The target is a bacterial protein annotated as containing a thiamine-binding protein domain, and the sequence used here may be just one domain of it. Its binding site is mostly helical, with an adjoining acidic loop. The binder is a 118-residue nanobody.

Target sequence: MKVHEFTLILTADPNEEEADRLYSIIDDGTIATIGGVPQIHFHREASSLEEAIGSALENVKIAGFDAIRVEIEPQLLVHKTQAFQTEQPL

Starting nanobody: QWQLVESGGGLVQAGGSLRLSCTASGFTIGDYTMGWYRQTAGNEREWVAFINRRDRTSYADSVKGRFTISRDNAKNTVYLQMNSLKPEDTAVYYCATISPTPGPPISWGQGTPVTVSS

This is the structural model for those sequences.
């Protein structure tokens, strides 16, 4: 089991009651709207990234929401390789 | 083999109270989000209450202030305390788990009927 970090981009912005319902289902995510984009950032323990994302998608659907996109920041994916590489994007 | 068994349903007059119980076997309820749903004839099951692994709760608007979800991990049991019952609360009540892994998103018990007379 590993902790996987990813973000679900939601199709709708939860109101206060909807956010309470989401938080009553998940305990490893933070709901935010950043730049007008509603999202939930997860730190989910699972055997694989696919299991972590799959279960998170099911959780938000039970709460009445859909995700349009899953985001994983490149720095999180390449932490090991970044440690011995010069990071100079062109 | 895992199971959810609901109990505590029955006939009660409007304004009365009931406490529903849901005992799990084959798995530990502390590892899951637990909840209650209800279903009236001819309708889809509707959400009533959830409680996550850290005891954060939520309730449907129709039951807020009247119903309380709780659990006792030592007894592997989830409760629904229903106060100030209304005829509109008449339904079959189902205990549910929300799976943390891919697969069926909700697992159900057999249901316990509640009838609230006017």

Every structure and every effect on binding described here is computed, not measured in an experiment. Residues are numbered sequentially along each chain, without an antibody numbering scheme.

In the starting model, the nanobody's second binding loop, CDR2, lies along the target from D20 to D27, while T33 of CDR1 touches target I25. CDR3 rests on another helical stretch, which includes target E51, S55 and I62. Each step makes one or more substitutions in the running best, beginning with this design.

## Step 1: R56G/P100N

If the binder is edited by R56G/P100N, it is predicted to bind far less strongly. Binder R56 normally forms a salt bridge with target D20 and leans on Y23, while the backbone of binder P100 hydrogen-bonds to target S55. The variant has no reliable position on the target. Glycine cannot replace arginine's side-chain contacts, which is a plausible cause, but P100N may contribute too. The starting design stays.

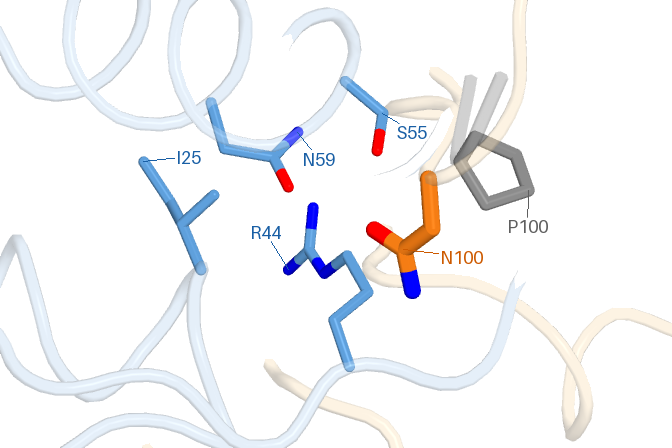
P100N near target I25, R44, S55 and N59, with the old side chain in gray, the new one in orange and the target's residues in blue. The close-ups each come from a single predicted structure, whose polar contacts are dashed; the text counts only contacts that most of the models share.

## Step 2: S58Y

For S58Y, the computed verdict is strongly unfavorable. Binder S58, in CDR2, sits against target R21 and hydrogen-bonds to S24. With tyrosine there, the model cannot place the nanobody with confidence. Both side chains carry a hydroxyl, but tyrosine holds it beyond a large ring, probably too much bulk for this close approach.

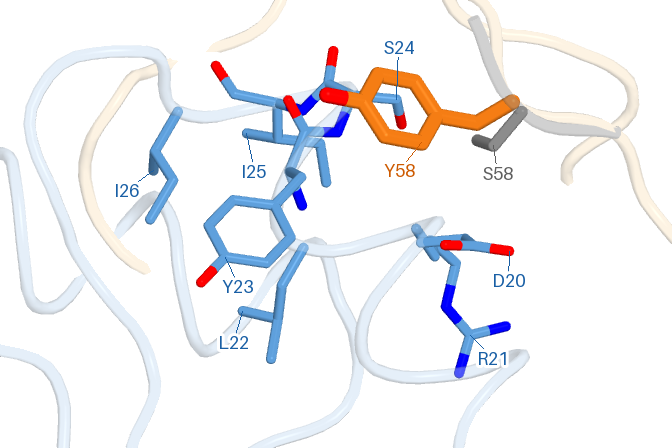
S58Y laid onto the earlier design's pose, beside target residues D20 through I26.

## Step 3: R54N

Against the running best, R54N is predicted to make a poorer binder. R54 in CDR2 rests against target D27, whereas the shorter asparagine hardly reaches it. The substitution also removes a positive charge next to an acidic loop, so lost reach, lost attraction or both could explain the decline.

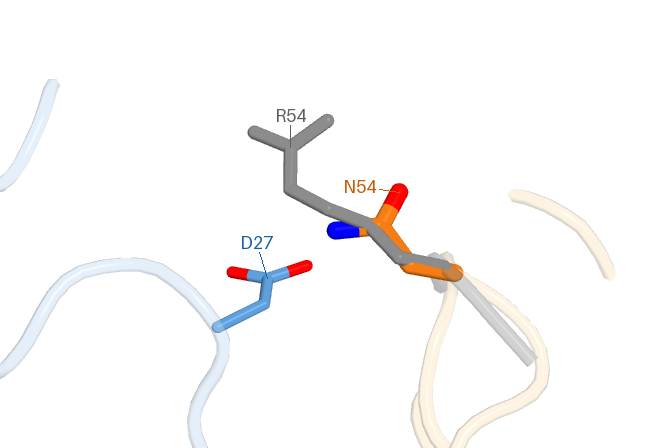
R54N beside target D27.

## Step 4: I51F/N52T/R56S/G103A

With I51F/N52T/R56S/G103A, the nanobody is expected to bind much more weakly, and no dependable complex emerges. Binder I51 and G103 only graze the target to begin with. Binder N52, however, hydrogen-bonds to the backbone of target Y23 and I26 while nestling against S24 and I25.

Threonine lacks asparagine's amide, and serine at binder position 56 cannot form the salt bridge to target D20. Both are reasonable suspects, though this step cannot separate them.

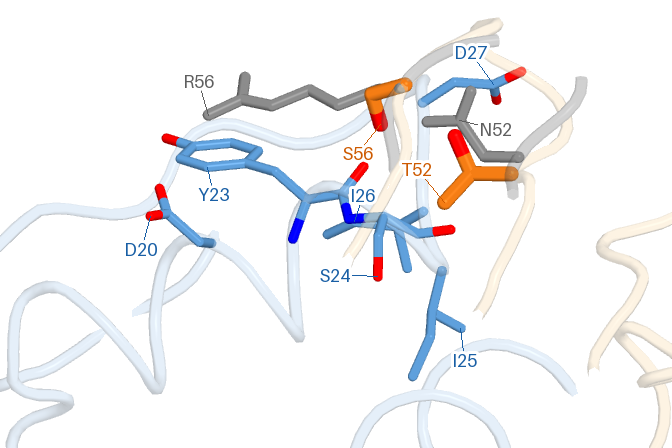
N52T and R56S overlaid on the earlier design's pose, with target D20 and Y23 through D27.

## Step 5: S58R/P102A

The prediction for S58R/P102A is heavily unfavorable, and the variant's placement is uncertain. A long, positive arginine replaces the small serine beside target R21, inviting both crowding and repulsion. P102A also removes the CDR3 proline ring that lies against target E51, so the cost could come from either location.

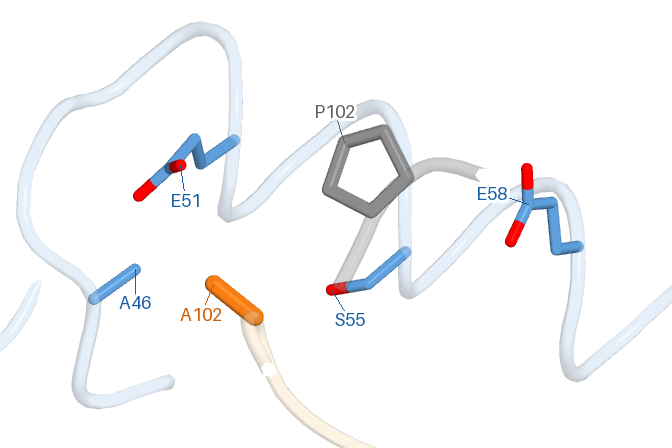
P102A superimposed on the earlier design's pose, near target A46, E51, S55 and E58.

## Step 6: R56M/P102K/G103R/P105A

Compared with the running best, R56M/P102K/G103R/P105A gives a weaker predicted binder. Binder M56 still lies against target Y23 but loses the salt bridge to D20, and binder K102 only skims target E51 and E58.

There are gains as well. Binder R103 forms a salt bridge with target E51 and contacts G54 and E58, while binder A105 meets target E58 and hydrogen-bonds to it through the backbone. These new contacts apparently fail to repay what is lost, and the set is discarded.

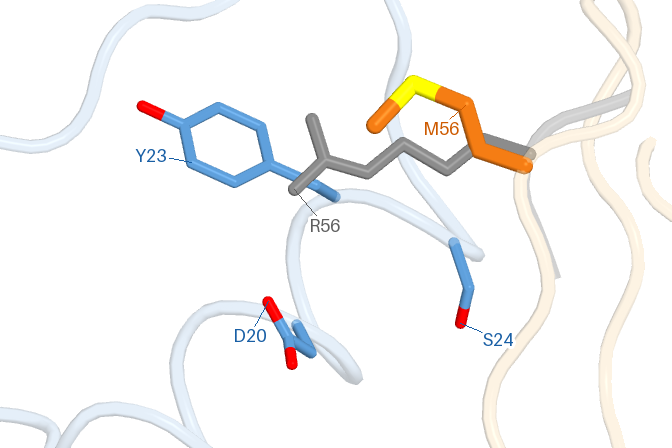
R56M with target D20, Y23 and S24.

## Step 7: T33Q/T57V/P100E/T101S

Editing the binder by T33Q/T57V/P100E/T101S is predicted to weaken binding sharply, leaving no trustworthy bound arrangement. Binder T33 hydrogen-bonds to the backbone of target I25, a short-range fit that the longer glutamine may not reproduce. P100E adds negative charge near a target helix that already bears E51 and E58. Binder T57 and T101 start with only marginal contacts, but none of the substitutions can be singled out.

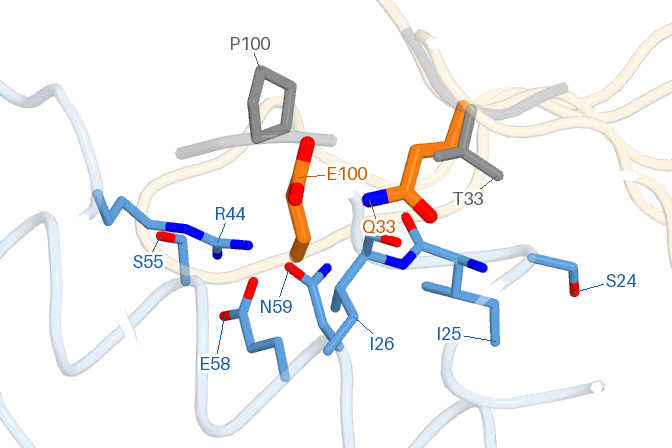
P100E and T33Q on the earlier design's pose, with target residues including I25, R44, S55 and E58.

## Step 8: T33V/R53K/I98G/T101Y

Looking at T33V/R53K/I98G/T101Y, the modelled verdict is very unfavorable. Valine removes the hydroxyl from binder T33, lysine alters the group that pairs binder R53 with target D27, and glycine deletes the side chain that binder I98 sets against target I62. Tyrosine adds bulk near target S55. Without a convincing model of the complex, it is unclear which disturbance matters most.

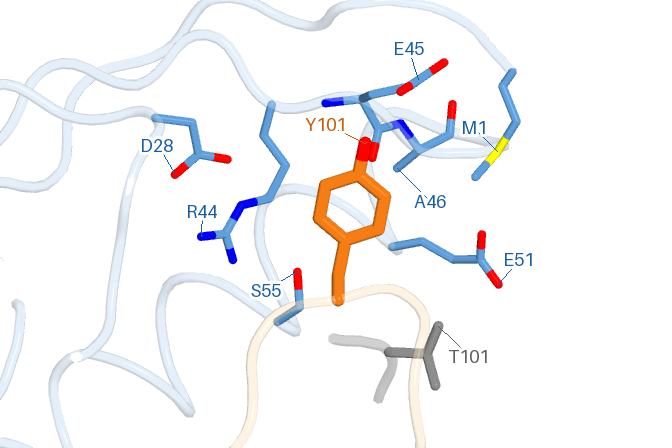
T101Y placed on the earlier design's pose, among target residues including D28, R44, E51 and S55.

## Step 9: R56I/P102G

Relative to the running best, R56I/P102G is predicted to leave a far poorer binder, with no well-defined placement. Isoleucine cannot pair with target D20, and glycine trades the rigid proline against target E51 for a flexible link. Every variant so far that replaces binder R56 has lost ground. That suggests its salt bridge is valuable, although other substitutions have always come along.

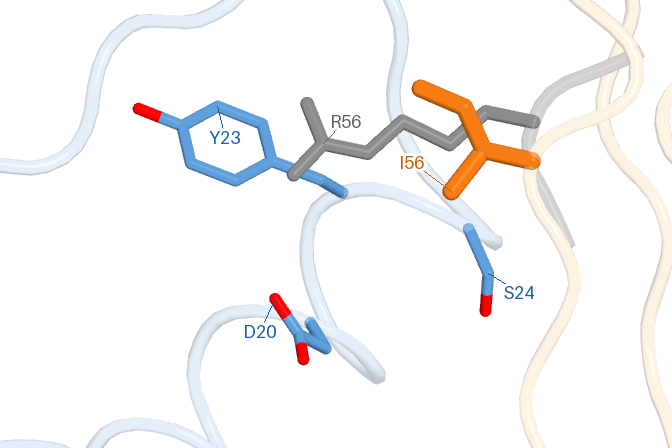
R56I near target D20, Y23 and S24.

## Step 10: T33V/R54K/T101S/P105S

If the nanobody takes on T33V/R54K/T101S/P105S, it is expected to bind far less strongly. The substitutions look mild: R54K keeps its charge, and binder T101 and P105 are only lightly engaged. Yet the model no longer settles on a credible complex. One candidate is T33V, which preserves threonine's shape but cannot make its side-chain hydrogen bond to the backbone of target I25.

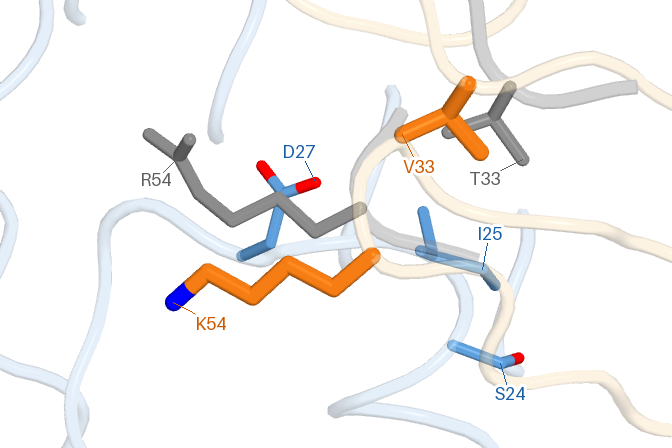
T33V and R54K with target S24, I25 and D27.

## Step 11: F50L

For F50L, the predicted effect on binding is unfavorable. The ring of F50 in CDR2 spans target R21, S24, I25 and I62, touching both helical stretches, while leucine keeps only I25. Elsewhere, binder N52 loses its hydrogen bond to the backbone of target I26, and framework K64 loses its salt bridge to target E17. The broad ring therefore seems to help seat the rest of the interface.

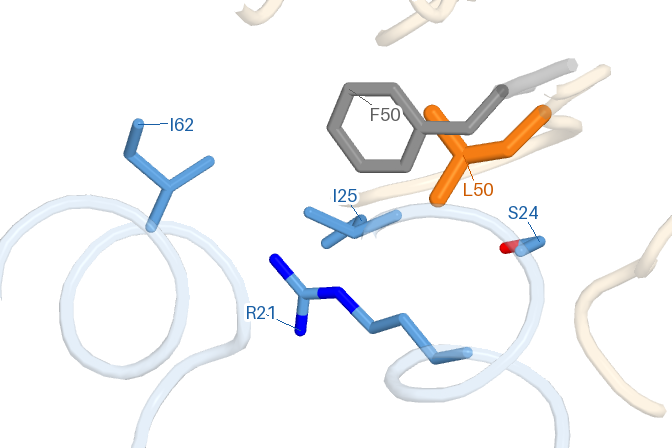
F50L among target R21, S24, I25 and I62.

## Step 12: T57A/P105A

Against the running best, still the starting design, T57A/P105A is predicted to make a better binder. Position 57 in CDR2 just brushes target S24 both before and after. In CDR3, P105 has only glancing contact with target E58 and I62, whereas A105 settles against E58. A small adjustment of the loop may help, but the credit cannot be divided between the substitutions. Both are carried forward.

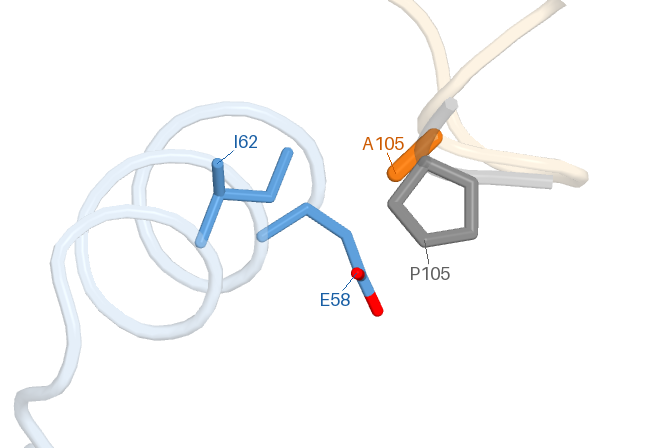
P105A beside target E58 and I62.

## Step 13: P100L

With P100L added, the nanobody is predicted to bind much more strongly. This CDR3 position keeps its backbone hydrogen bond to target S55, and the leucine now reaches R44 on a target strand.

Arginine has a stretch of hydrocarbon beneath its charged tip, so it can be a good partner for a nonpolar side chain. The added packing probably explains the gain, perhaps helped by a freer backbone. Asparagine and glutamate appeared here in much poorer variants, though never alone. L100 joins the running best.

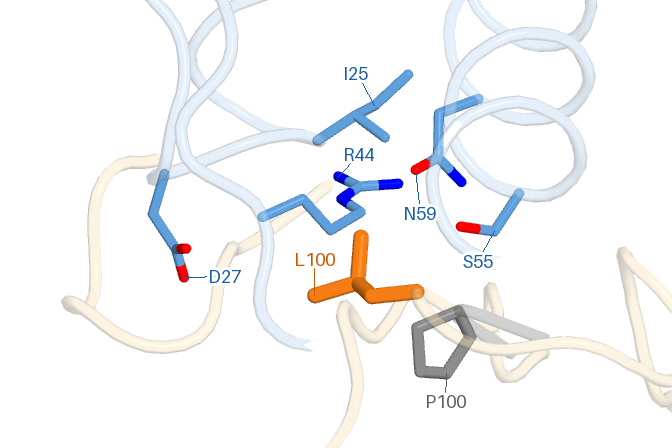
P100L with target I25, D27, R44, S55 and N59.

## Step 14: T33S

The computed verdict on T33S is about neutral. Serine preserves both the contact with target I25 and the hydrogen bond to its backbone, and binder I98 now touches I25 as well. Threonine's methyl group thus looks dispensable. Alongside the valine variants, this points to the hydroxyl as the useful feature. The running best keeps T33.

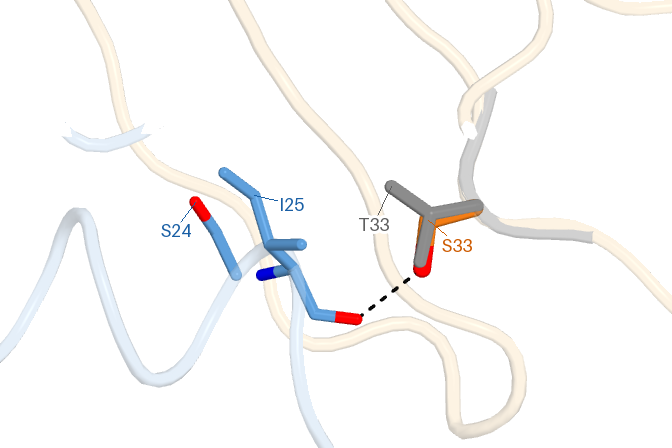
T33S next to target S24 and I25.

## Step 15: S58T

Set against the running best, S58T yields a poorer predicted binder. By now binder S58 simply hydrogen-bonds to target S24. Threonine retains that bond and also presses against target D20, R21 and S24, so the contacts alone do not explain the loss. Crowding is a reasonable inference, since the much larger tyrosine and arginine appeared in variants that fell further.

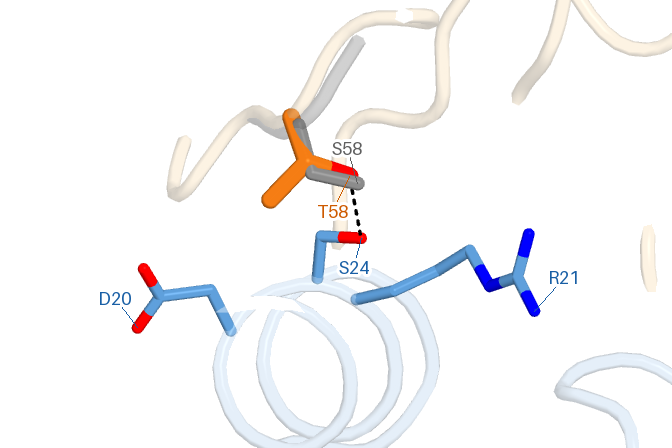
S58T beside target D20, R21 and S24.

## Step 16: I29L/T33V/A57T/S99E

After I29L/T33V/A57T/S99E, binding is expected to be far weaker. Binder V33 still touches target I25 but loses the hydrogen bond. Binder position 29 stays off the target, T57 only grazes target S24, and E99 keeps the backbone hydrogen bond that S99 makes to target N59.

Changes also spread across the interface. Although binder S58 gains contact with target R21, binder N52 loses its bond to target I26, and binder R53 and L100 stop packing against target D27 and R44, respectively. The missing hydroxyl may let the nanobody shift, but the added negative charge and the reversal of T57A could also matter.

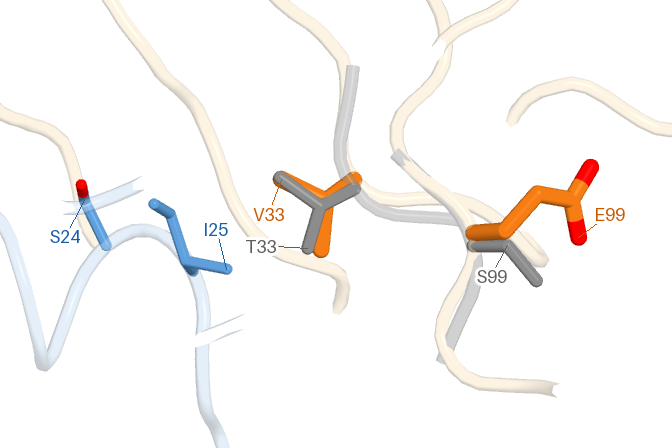
T33V and S99E, with target S24 and I25.

## Step 17: I29L

Taken alone, I29L is predicted to be roughly neutral. Neither side chain at this CDR1 position makes lasting contact with the target. This suggests that the previous step's loss involves its other substitutions. The running best retains I29.

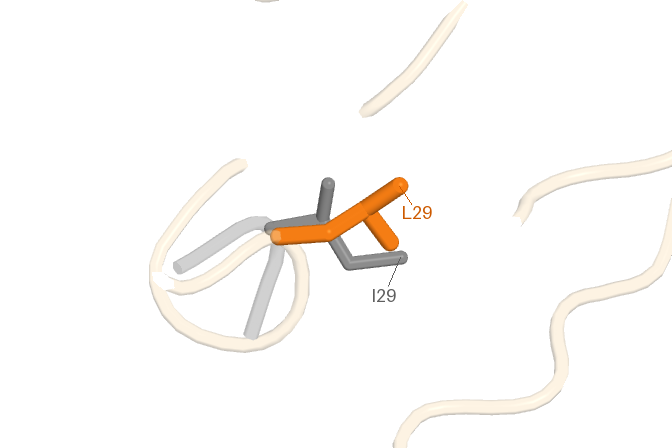
I29L, with no target residue close enough to be drawn.

## Step 18: G30S/R54K/D55G/A105P

Against the running best, G30S/R54K/D55G/A105P is predicted to give a better binder, and the whole set is kept. The contacts offer little explanation. Binder K54 lies against target D27 as arginine did, the restored P105 meets target E58 as alanine did, and binder positions 30 and 55 have no steady contact.

Removing binder D55 might reduce repulsion from the acidic target or let CDR2 turn more easily, but neither idea is tested separately. Proline's return does show that the contact with target E58 does not require alanine.

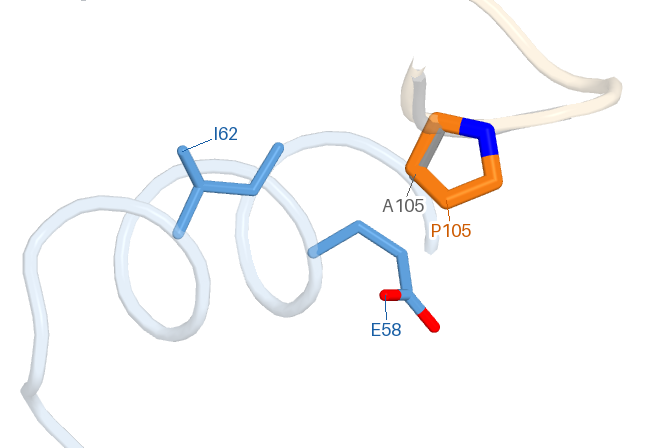
A105P near target E58 and I62.

## What this target wants

The overall best is the design from step 18. It differs from the start by G30S/R54K/D55G/T57A/P100L and is predicted to be a far better binder.

Final nanobody: QWQLVESGGGLVQAGGSLRLSCTASGFTISDYTMGWYRQTAGNEREWVAFINRKGRASYADSVKGRFTISRDNAKNTVYLQMNSLKPEDTAVYYCATISLTPGPPISWGQGTPVTVSS

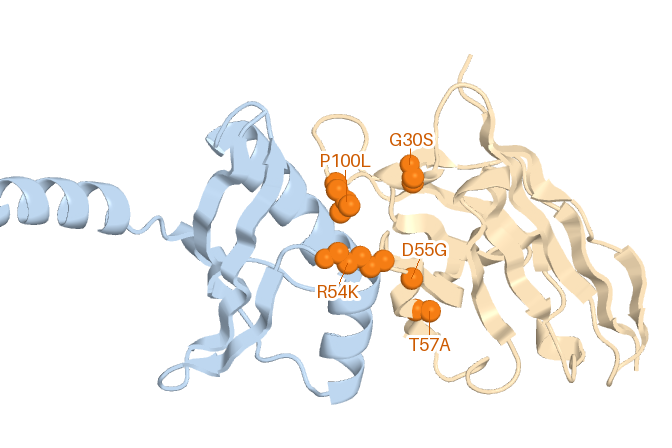
The whole final complex, with the target in pale blue, the binder in pale orange and the side chains that differ from the start as orange spheres.

The predictions favor a precise fit around target Y23 to I26. On the binder, that means an aromatic F50, a small serine at 58, and probably the amide of N52 and a hydroxyl at 33, where threonine and serine do about equally well. Around this center they favor long, positive side chains: binder R53 and either arginine or lysine at 54 facing target D27, and binder R56 facing target D20.

In CDR3, the clearest predicted gain comes from leucine at 100, which reaches target R44 while keeping its backbone bond to S55. The best design also retains nonpolar packing from binder I98 and I106 onto target I62, and from binder P102 onto target E51.

The predictions argue against enlarging binder S58, reducing F50 to leucine or putting a short, neutral asparagine at 54. Less directly, because the evidence comes from combined substitutions, they discourage removing the hydroxyl at 33 or the charge at 56. Overall, they favor adding packing where there is room while keeping the central hydrogen bonds and charge pairs intact.